Interviewer: What surface does this nanobody cover?

Designer: A patch of a bacterial deazaflavin-dependent oxidoreductase of the nitroreductase family, where a strand, loops and helices present aromatic side chains among charged ones. The structures are models, so every effect on binding is a prediction too.

Interviewer: The target sequence is: MRMTNQTIHQHTGDDFCYLTTTGRVTGRPHEIEIWFALHENMLYMLSGGREKSDWVKNLQKNPQVRVRFGGETLQGHARIVTDEGEDALARRIVVAKYQPRGTDDLTEWGRTSLAVAVDMAG

The starting nanobody, numbered straight along its chain, is: QVQLQESGGGLVQPGGSLRLSCSASGSNFDELKMGWYRQALGKQRELVANIFSSGSTKYIDSVKGRFTISRDNAKNMVYLQMNSLKPEDTAVYFCNAVDLNRARYNGPDGYWGQGTQVTVSS

Structure prediction before any mutation:
């Protein structure tokens, strides 16, 4: 059953989503718990390990991913953000969401991480 | 799971130097923010220095210019070089690791070592 964009937007406040990528070596699904920010139909995440992170390596080989919000699972198409304006947006909204939720200063992490977008086909 | 082990503490005279080491195991080290905290007798644990996955560093004012945090991602090691030590630097020093993508605000965030004692006394 497909989820609507309205249903996705009910989850903008959630602390985590659960991203499933396909293992680049094994071909098996790998799910991780991760911070996210939602803007329109685009899901944004940051990778502190950049292209060295396993989840980034996986999605570079197979960009078809699944994202779970609570009990809802959606298909998506993942990509590394290359557009300068989109990159700035992604970093801004992820940091803005999480900076007030904890005590860590996210400025350097936000500045130096790799932005990844997931286009939600909803 | 991240497991942290500190070493390098000891007794030194004022003006002396020590180098603390922290080995990390069982994790994707490159993604972690690493840090050193200290706790003097009868006081709360306080931040000393952070080093982000990018290599960027931050220090509290009282140690700037005297302490240097560094990391070796190939060896999964983080270091704290402490120069020009003062009696007020006496504390148990703890290594800390946080995956900022996955920090939980309402539970135990990050991983902690057992601590290593640094005593600066003439």
């Amino acid at each position: 059953m497909r989820m609507t964009n309205q249903t996705i937007h009910q989850h903008t406040g959630d602390d985590f989503c659960y991203l499933t990528t396909t293992g680049r070596v094994t071909g098996r699904p790998h799910e991780i718990e991760i911070w996210f920010a939602l803007h329109e139909n685009m899901l944004y995440m940051l990778s502190g390990g950049r292209e060295k992170s396993d989840w980034v390596k996986n999605l570079q080989k197979n960009p078809q991913v699944r994202v779970r919000f609570g009990g809802e699972t959606l298909q998506g198409h993942a990509r590394i953000v290359t557009d300068e304006g989109e990159d700035a947006l992604a970093r801004r909204i992820v940091v803005a969401k999480y900076q007030p939720r904890g005590t860590d200063d996210l400025t350097e992490w936000g500045r130096t991480s790799l932005a990844v977008a997931v286009d939600m086909a909803g | 799971q991240v497991q942290l082990q500190e070493s390098g503490g000891g007794l030194v005279q004022p003006g002396g130097s020590l180098r603390l080491s922290c080995s990390a195991s069982g994790s994707n080290f490159d993604e972690l923010k690493m840090g050193w905290y200290r706790q003097a007798l009868g006081k709360q644990r306080e931040l000393v220095a952070n080093i982000f996955s990018s290599g960027s560093t931050k220090y509290i004012d009282s140690v700037k210019g005297r302490f240097t945090i560094s990391r070796d991602n190939a060896k999964n090691m983080v270091y704290l070089q402490m120069n020009s030590l003062k009696p007020e630097d006496t504390a148990v020093y703890f290594c800390n690791a946080v995956d900022l993508n996955r920090a939980r605000y309402n539970g135990p965030d990050g991983y902690w070592g057992q601590g290593t004692q640094v005593t600066v006394s003439s």

With N101→D and A103→P in CDR3, is binding tightened or loosened?

Designer: Loosened, the prediction says. Binder N101 lies against target I34 and hydrogen-bonds to the backbones of L46 and W35, while binder A103 rests on W35 and bonds to it through its backbone. The mutant has no reliable pose. Aspartate adds charge and proline removes a backbone donor, so either could be responsible.

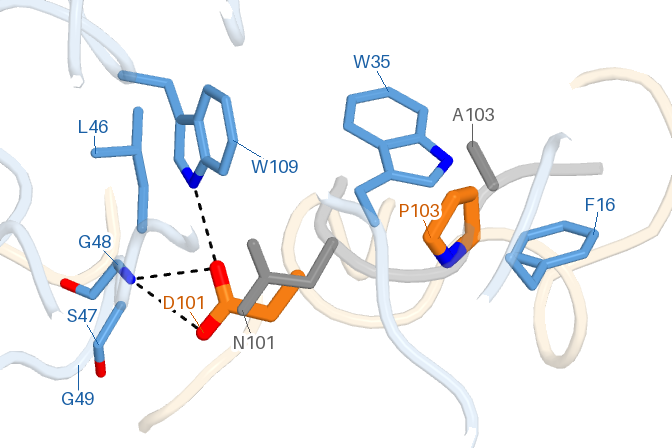
N101→D and A103→P near target W35 and L46, with old side chains gray, new ones orange and target residues blue. Only one of the repeated predictions is pictured each time, with dashes for its possible hydrogen bonds; some don't hold up in repeat predictions, and the text doesn't count them.

Interviewer: Rank S54→I in CDR2 plus N101→S against the parent. Which binds more strongly?

Designer: The mutant appears stronger. Isoleucine gives up a hydrogen bond to target T112 but still lies against it, plausibly suiting threonine's methyl group. Serine keeps the backbone pairing with target W35 while releasing I34 and L46, and binder R102 picks up I34. Both edits carry forward, with the credit undivided.

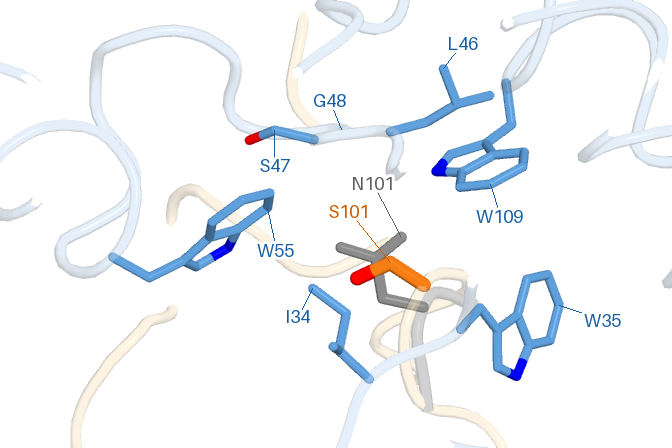
N101→S near target I34, W35 and L46.

Interviewer: Do S101→D and A103→P undermine what this new parent does well?

Designer: Yes, badly, as modelled. Both parent residues hold target W35 through backbone hydrogen bonds, and the mutant finds no convincing placement. It is the same pairing of aspartate and proline, so the two remain confounded.

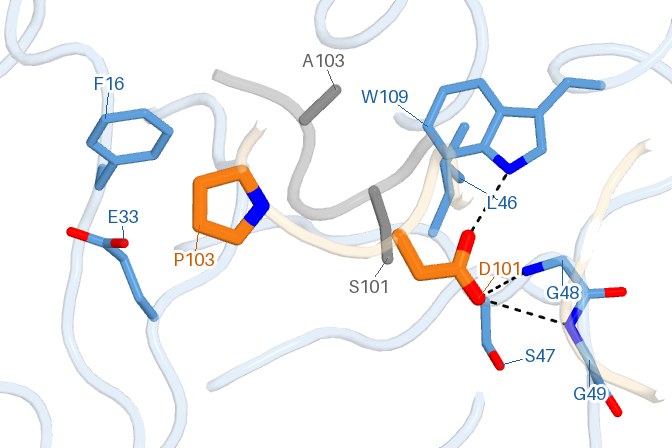
S101→D and A103→P near target F16, E33 and L46.

Interviewer: Should I expect L100→N and S101→R in CDR3 to leave binding intact, or change it?

Designer: Expect a change, much for the worse. Binder L100 nestles against target D104, L106 and W109, and no dependable pose survives the edits. Asparagine offers less greasy surface, and arginine may be too large beside the backbone pairing with target W35.

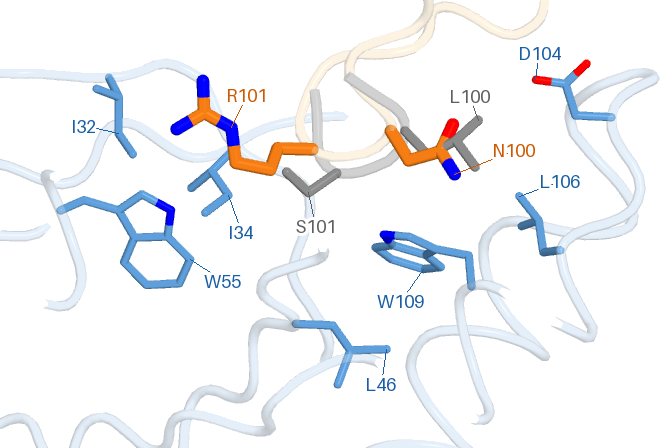
L100→N and S101→R near target I34, L106 and W109.

Interviewer: Do S101→F and Y105→V, also in CDR3, make this a better binder?

Designer: No, a far worse one by prediction. Binder Y105 spreads over target W35, R101 and G102, a span valine probably cannot cover, and phenylalanine may crowd serine's spot. With the mutant's placement uncertain, I can't tell which matters.

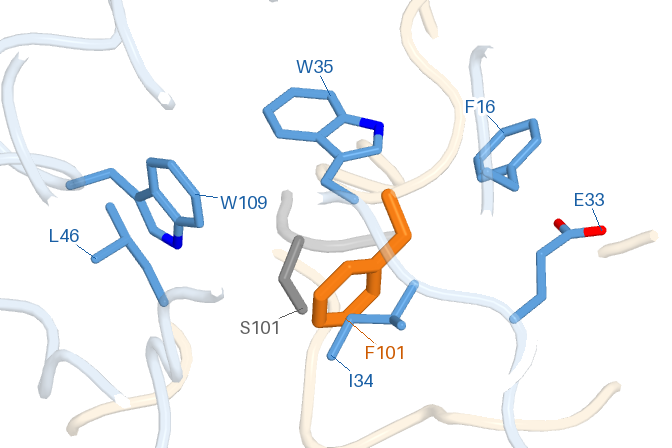
S101→F near target I34, W35 and L46.

Interviewer: With V98→R and A103→P in CDR3, is binding tightened or loosened?

Designer: Tightened, by the look of the model. Binder V98 has no consistent partner, whereas arginine reaches a salt bridge with target D104. Proline loses alanine's backbone bond but sets its ring against target F16 and W35. Binder S101 gains packing on target W35 and W109, although binder R104 loses its salt bridge to target E33. Both edits stay. Since proline fits here, aspartate becomes the likelier culprit in the earlier pairs.

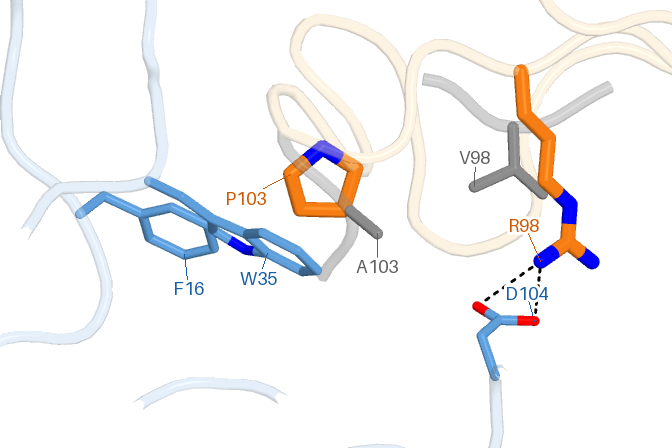
V98→R and A103→P with target F16, W35 and D104.

Interviewer: Rank S53→D in CDR2 plus Y105→H against that parent.

Designer: The parent is predicted to bind far more strongly. Binder S53 only grazes target G48, G49 and K52, and binder Y105 now just brushes E33, yet the mutant cannot be placed reliably. Such light contacts don't explain the drop.

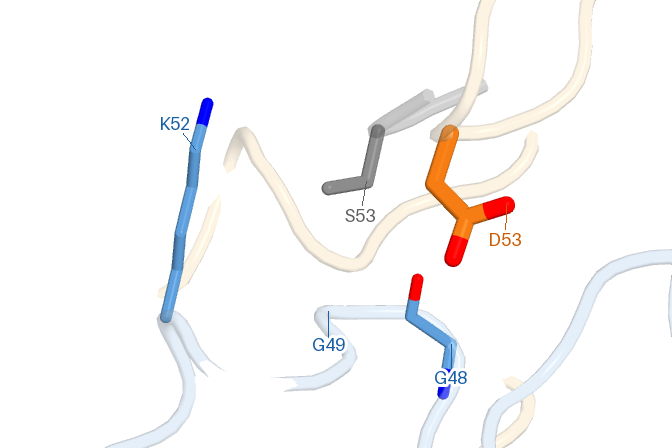
S53→D beside target G48, G49 and K52.

Interviewer: Do S53→R, L100→M and Y105→L undermine the parent?

Designer: Yes, severely in the prediction, leaving no trustworthy pose. Methionine replaces a branched leucine lying on target D104 and W109, and binder position 105 loses its ring. Both charges at binder position 53 now accompany a large drop, perhaps because the target's glycine loop leaves little room, but neither comes alone.

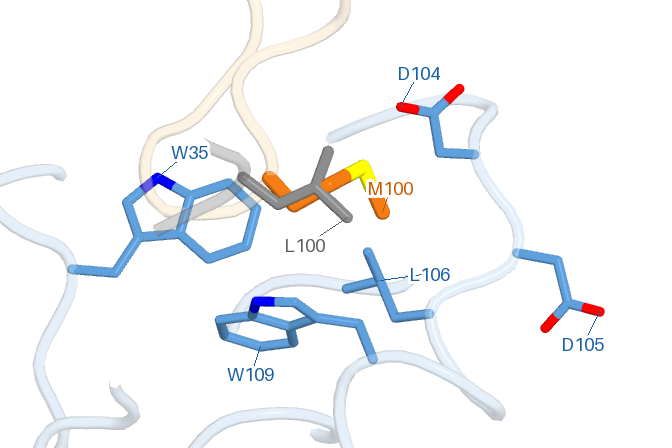
L100→M near target D104, L106 and W109.

Interviewer: Should I expect P103→R and R104→K in CDR3 to leave binding intact?

Designer: Expect it to become much worse. Binder P103 fits against target F16 and W35, while binder R104 hardly reaches E33. No credible pose remains. Lysine keeps the charge, so I suspect the exchange of a compact ring for a long, flexible arginine, though that isn't isolated.

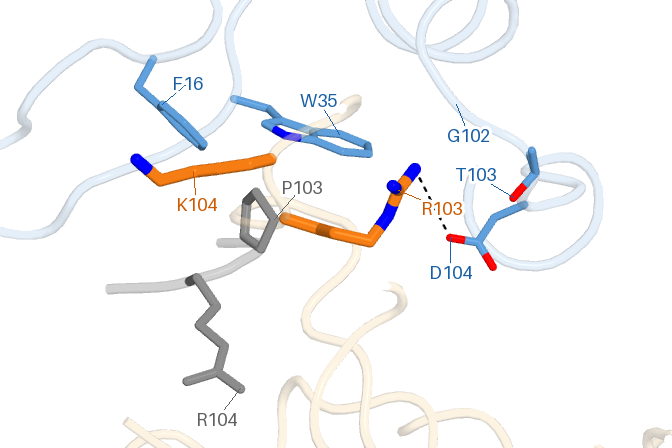
P103→R and R104→K near target F16, W35 and D104.

Interviewer: Do F52→L in CDR2, L100→E and S101→N make this a better binder?

Designer: Yes, the prediction says so, and the pose shifts. Leucine keeps phenylalanine's contact with target E108. Glutamate leaves target D104 to lie against G48, its backbone bonding to W109. The restored asparagine retains the pairing with target W35, packs against I34 and W55, and hydrogen-bonds to W55, so its amide seems to suit this partly polar spot. Binder R102 moves from target I32 onto F16, E33 and W35. All three edits carry forward as a set.

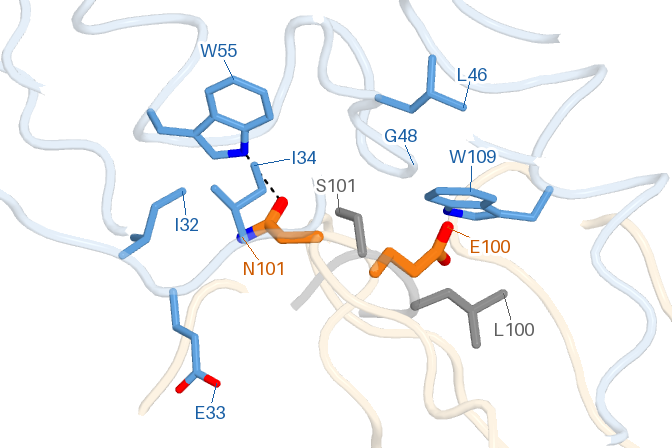
L100→E and S101→N among target I34, G48, W55 and W109.

Interviewer: With Y105→F and N106→L in CDR3, is binding tightened or loosened?

Designer: Greatly loosened, by the look of the prediction. Binder Y105 and N106 only skim target D104 and T103 respectively, yet the mutant has no settled pose. Both edits remove polar groups, but the contacts give no clear cause.

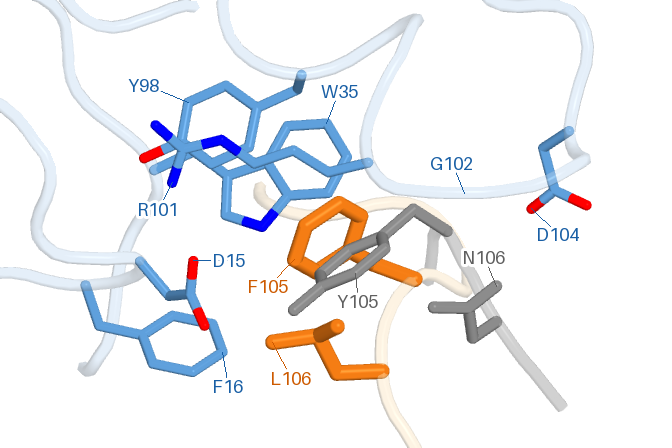
Y105→F and N106→L near target W35, G102 and D104.

Interviewer: Rank N28→F in CDR1, with L52→K and K58→R in CDR2, against the parent.

Designer: The parent is expected to bind much more strongly. Binder N28 hydrogen-bonds to target D54 and the backbone of K52, which a phenylalanine side chain cannot do. Lysine puts charge where leucine meets target E108, and arginine alters the partner in a salt bridge to target D105. Without a dependable pose, the blame stays shared.

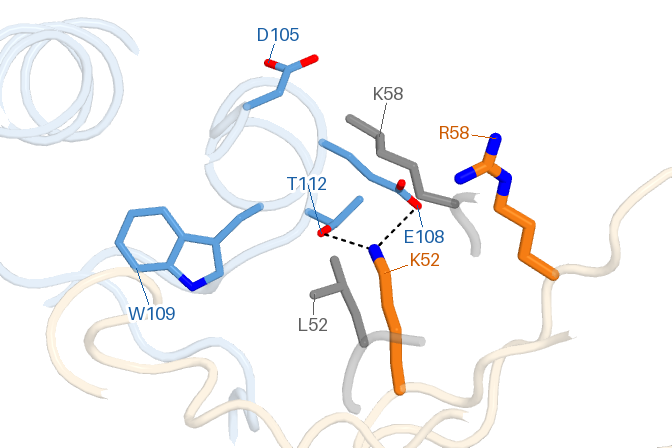
L52→K and K58→R near target D105, E108 and W109.

Interviewer: Do R104→L, Y105→F and N106→T undermine the parent?

Designer: No, the mutant is predicted to keep pace. Leucine, like arginine, only brushes target W35 and D104, and threonine skims target R101 and G102. Phenylalanine gains packing on target D15 and W35, while binder K58 loses its salt bridge to D105, perhaps an even trade. So phenylalanine can be tolerated here, but the parent stays.

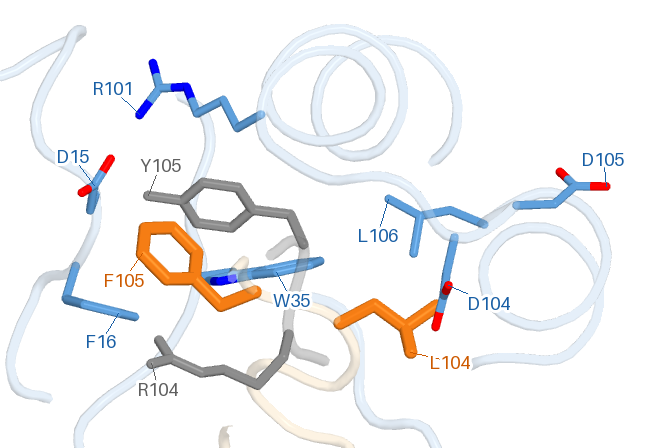
R104→L and Y105→F near target D15, W35 and D104.

Interviewer: Should I expect N101→D and R104→L to leave binding intact, or change it?

Designer: Change it, much for the worse, with no reliable modelled pose. The leucine is tolerated in the previous mutant, which points toward aspartate. Binder N101 sits against target I34 and W55, where a partly buried negative charge would probably be costly.

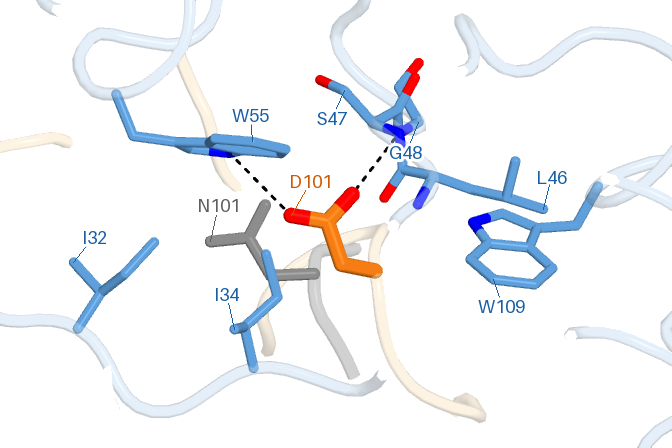
N101→D near target I34, L46 and W55.

Interviewer: Do E31→D in CDR1 and R102→L in CDR3 make this a better binder?

Designer: No, a far worse one as computed, though it keeps a pose. Binder E31 lies on target S53 and bonds to the backbone of D54; the shorter aspartate bonds only to S53. Binder N28 also loses its bond to target K52. Leucine still meets target F16 and E33 and makes a backbone bond to W35, but lacks arginine's packing on that ring and its charge beside E33. These losses may outweigh a salt bridge gained between binder K33 and target D104.

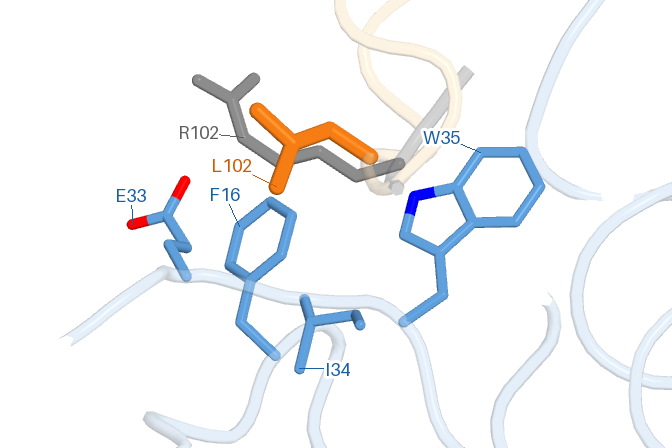
R102→L with target F16, E33 and W35.

Interviewer: With N28→Q in CDR1 and S56→Y in CDR2, is binding tightened or loosened?

Designer: Sharply loosened, it appears, and the model offers no firm placement. Glutamine may overshoot asparagine's bonds to target K52 and D54, while tyrosine is bulky for a spot where serine hydrogen-bonds to target E108. Either could disturb the fit.

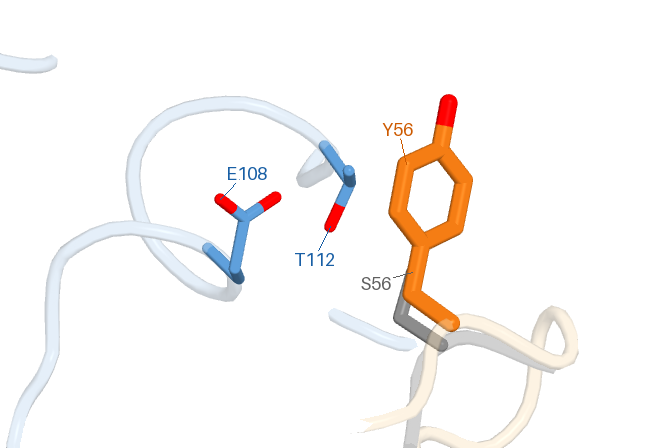
S56→Y beside target E108 and T112.

Interviewer: Rank D30→Y in CDR1 plus R104→N against the parent.

Designer: The mutant appears stronger in the prediction. Tyrosine lies against target K52, as aspartate does. Where arginine makes only glancing contact, asparagine tucks against target W35, G102, D104 and L106 and hydrogen-bonds to the backbones of Y98 and D104. A short amide seems to fit this recess, though tyrosine may share the credit. Binder K33 gains a salt bridge to target D104 and binder Y105 meets F16, while binder K58 loses its bridge to D105. Both edits are kept.

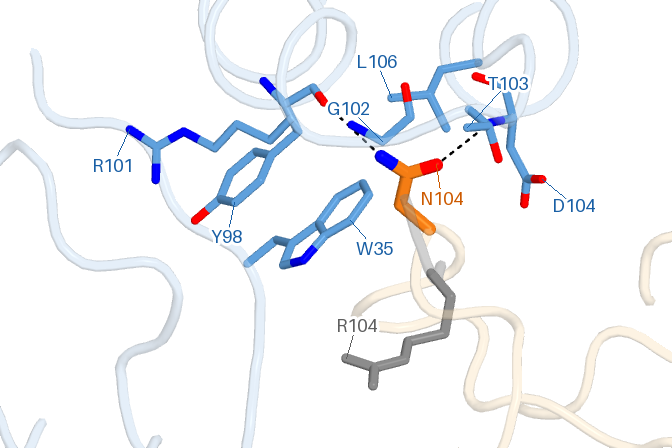
R104→N among target W35, Y98, G102, D104 and L106.

Interviewer: Which design comes out best overall?

Designer: That mutant, predicted to bind far better than the start, with a confidently modelled interface. It carries D30→Y, F52→L, S54→I, V98→R, L100→E, A103→P and R104→N, and reads: QVQLQESGGGLVQPGGSLRLSCSASGSNFYELKMGWYRQALGKQRELVANILSIGSTKYIDSVKGRFTISRDNAKNMVYLQMNSLKPEDTAVYFCNARDENRPNYNGPDGYWGQGTQVTVSS

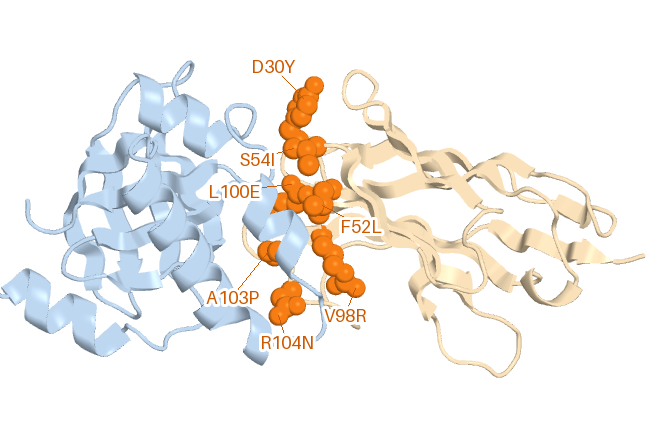
The final complex, with the target pale blue, the binder pale orange and side chains that differ from the start as orange spheres.

Interviewer: What does this target want from a binder?

Designer: The predictions favor a CDR3 fitted around target W35. That means a small, neutral polar residue at binder position 101, arginine at 102 beside target E33, compact proline at 103 against the tryptophans, and asparagine at 104 reaching the target's backbone. Binder E100 and Y105 flank that core.

Around it, they favor binder N28 and E31 bonding to the target's K52–D54 stretch with Y30 alongside, binder K33 pairing with target D104, a small serine at binder 53, and aliphatic side chains at binder 52 and 54 against target E108, W109 and T112.

They disfavor charge or bulk at binder 101, charge at 53, and replacing N28, R102 or P103. Those warnings all come from combined edits, so they are inferences, best supported for aspartate at 101.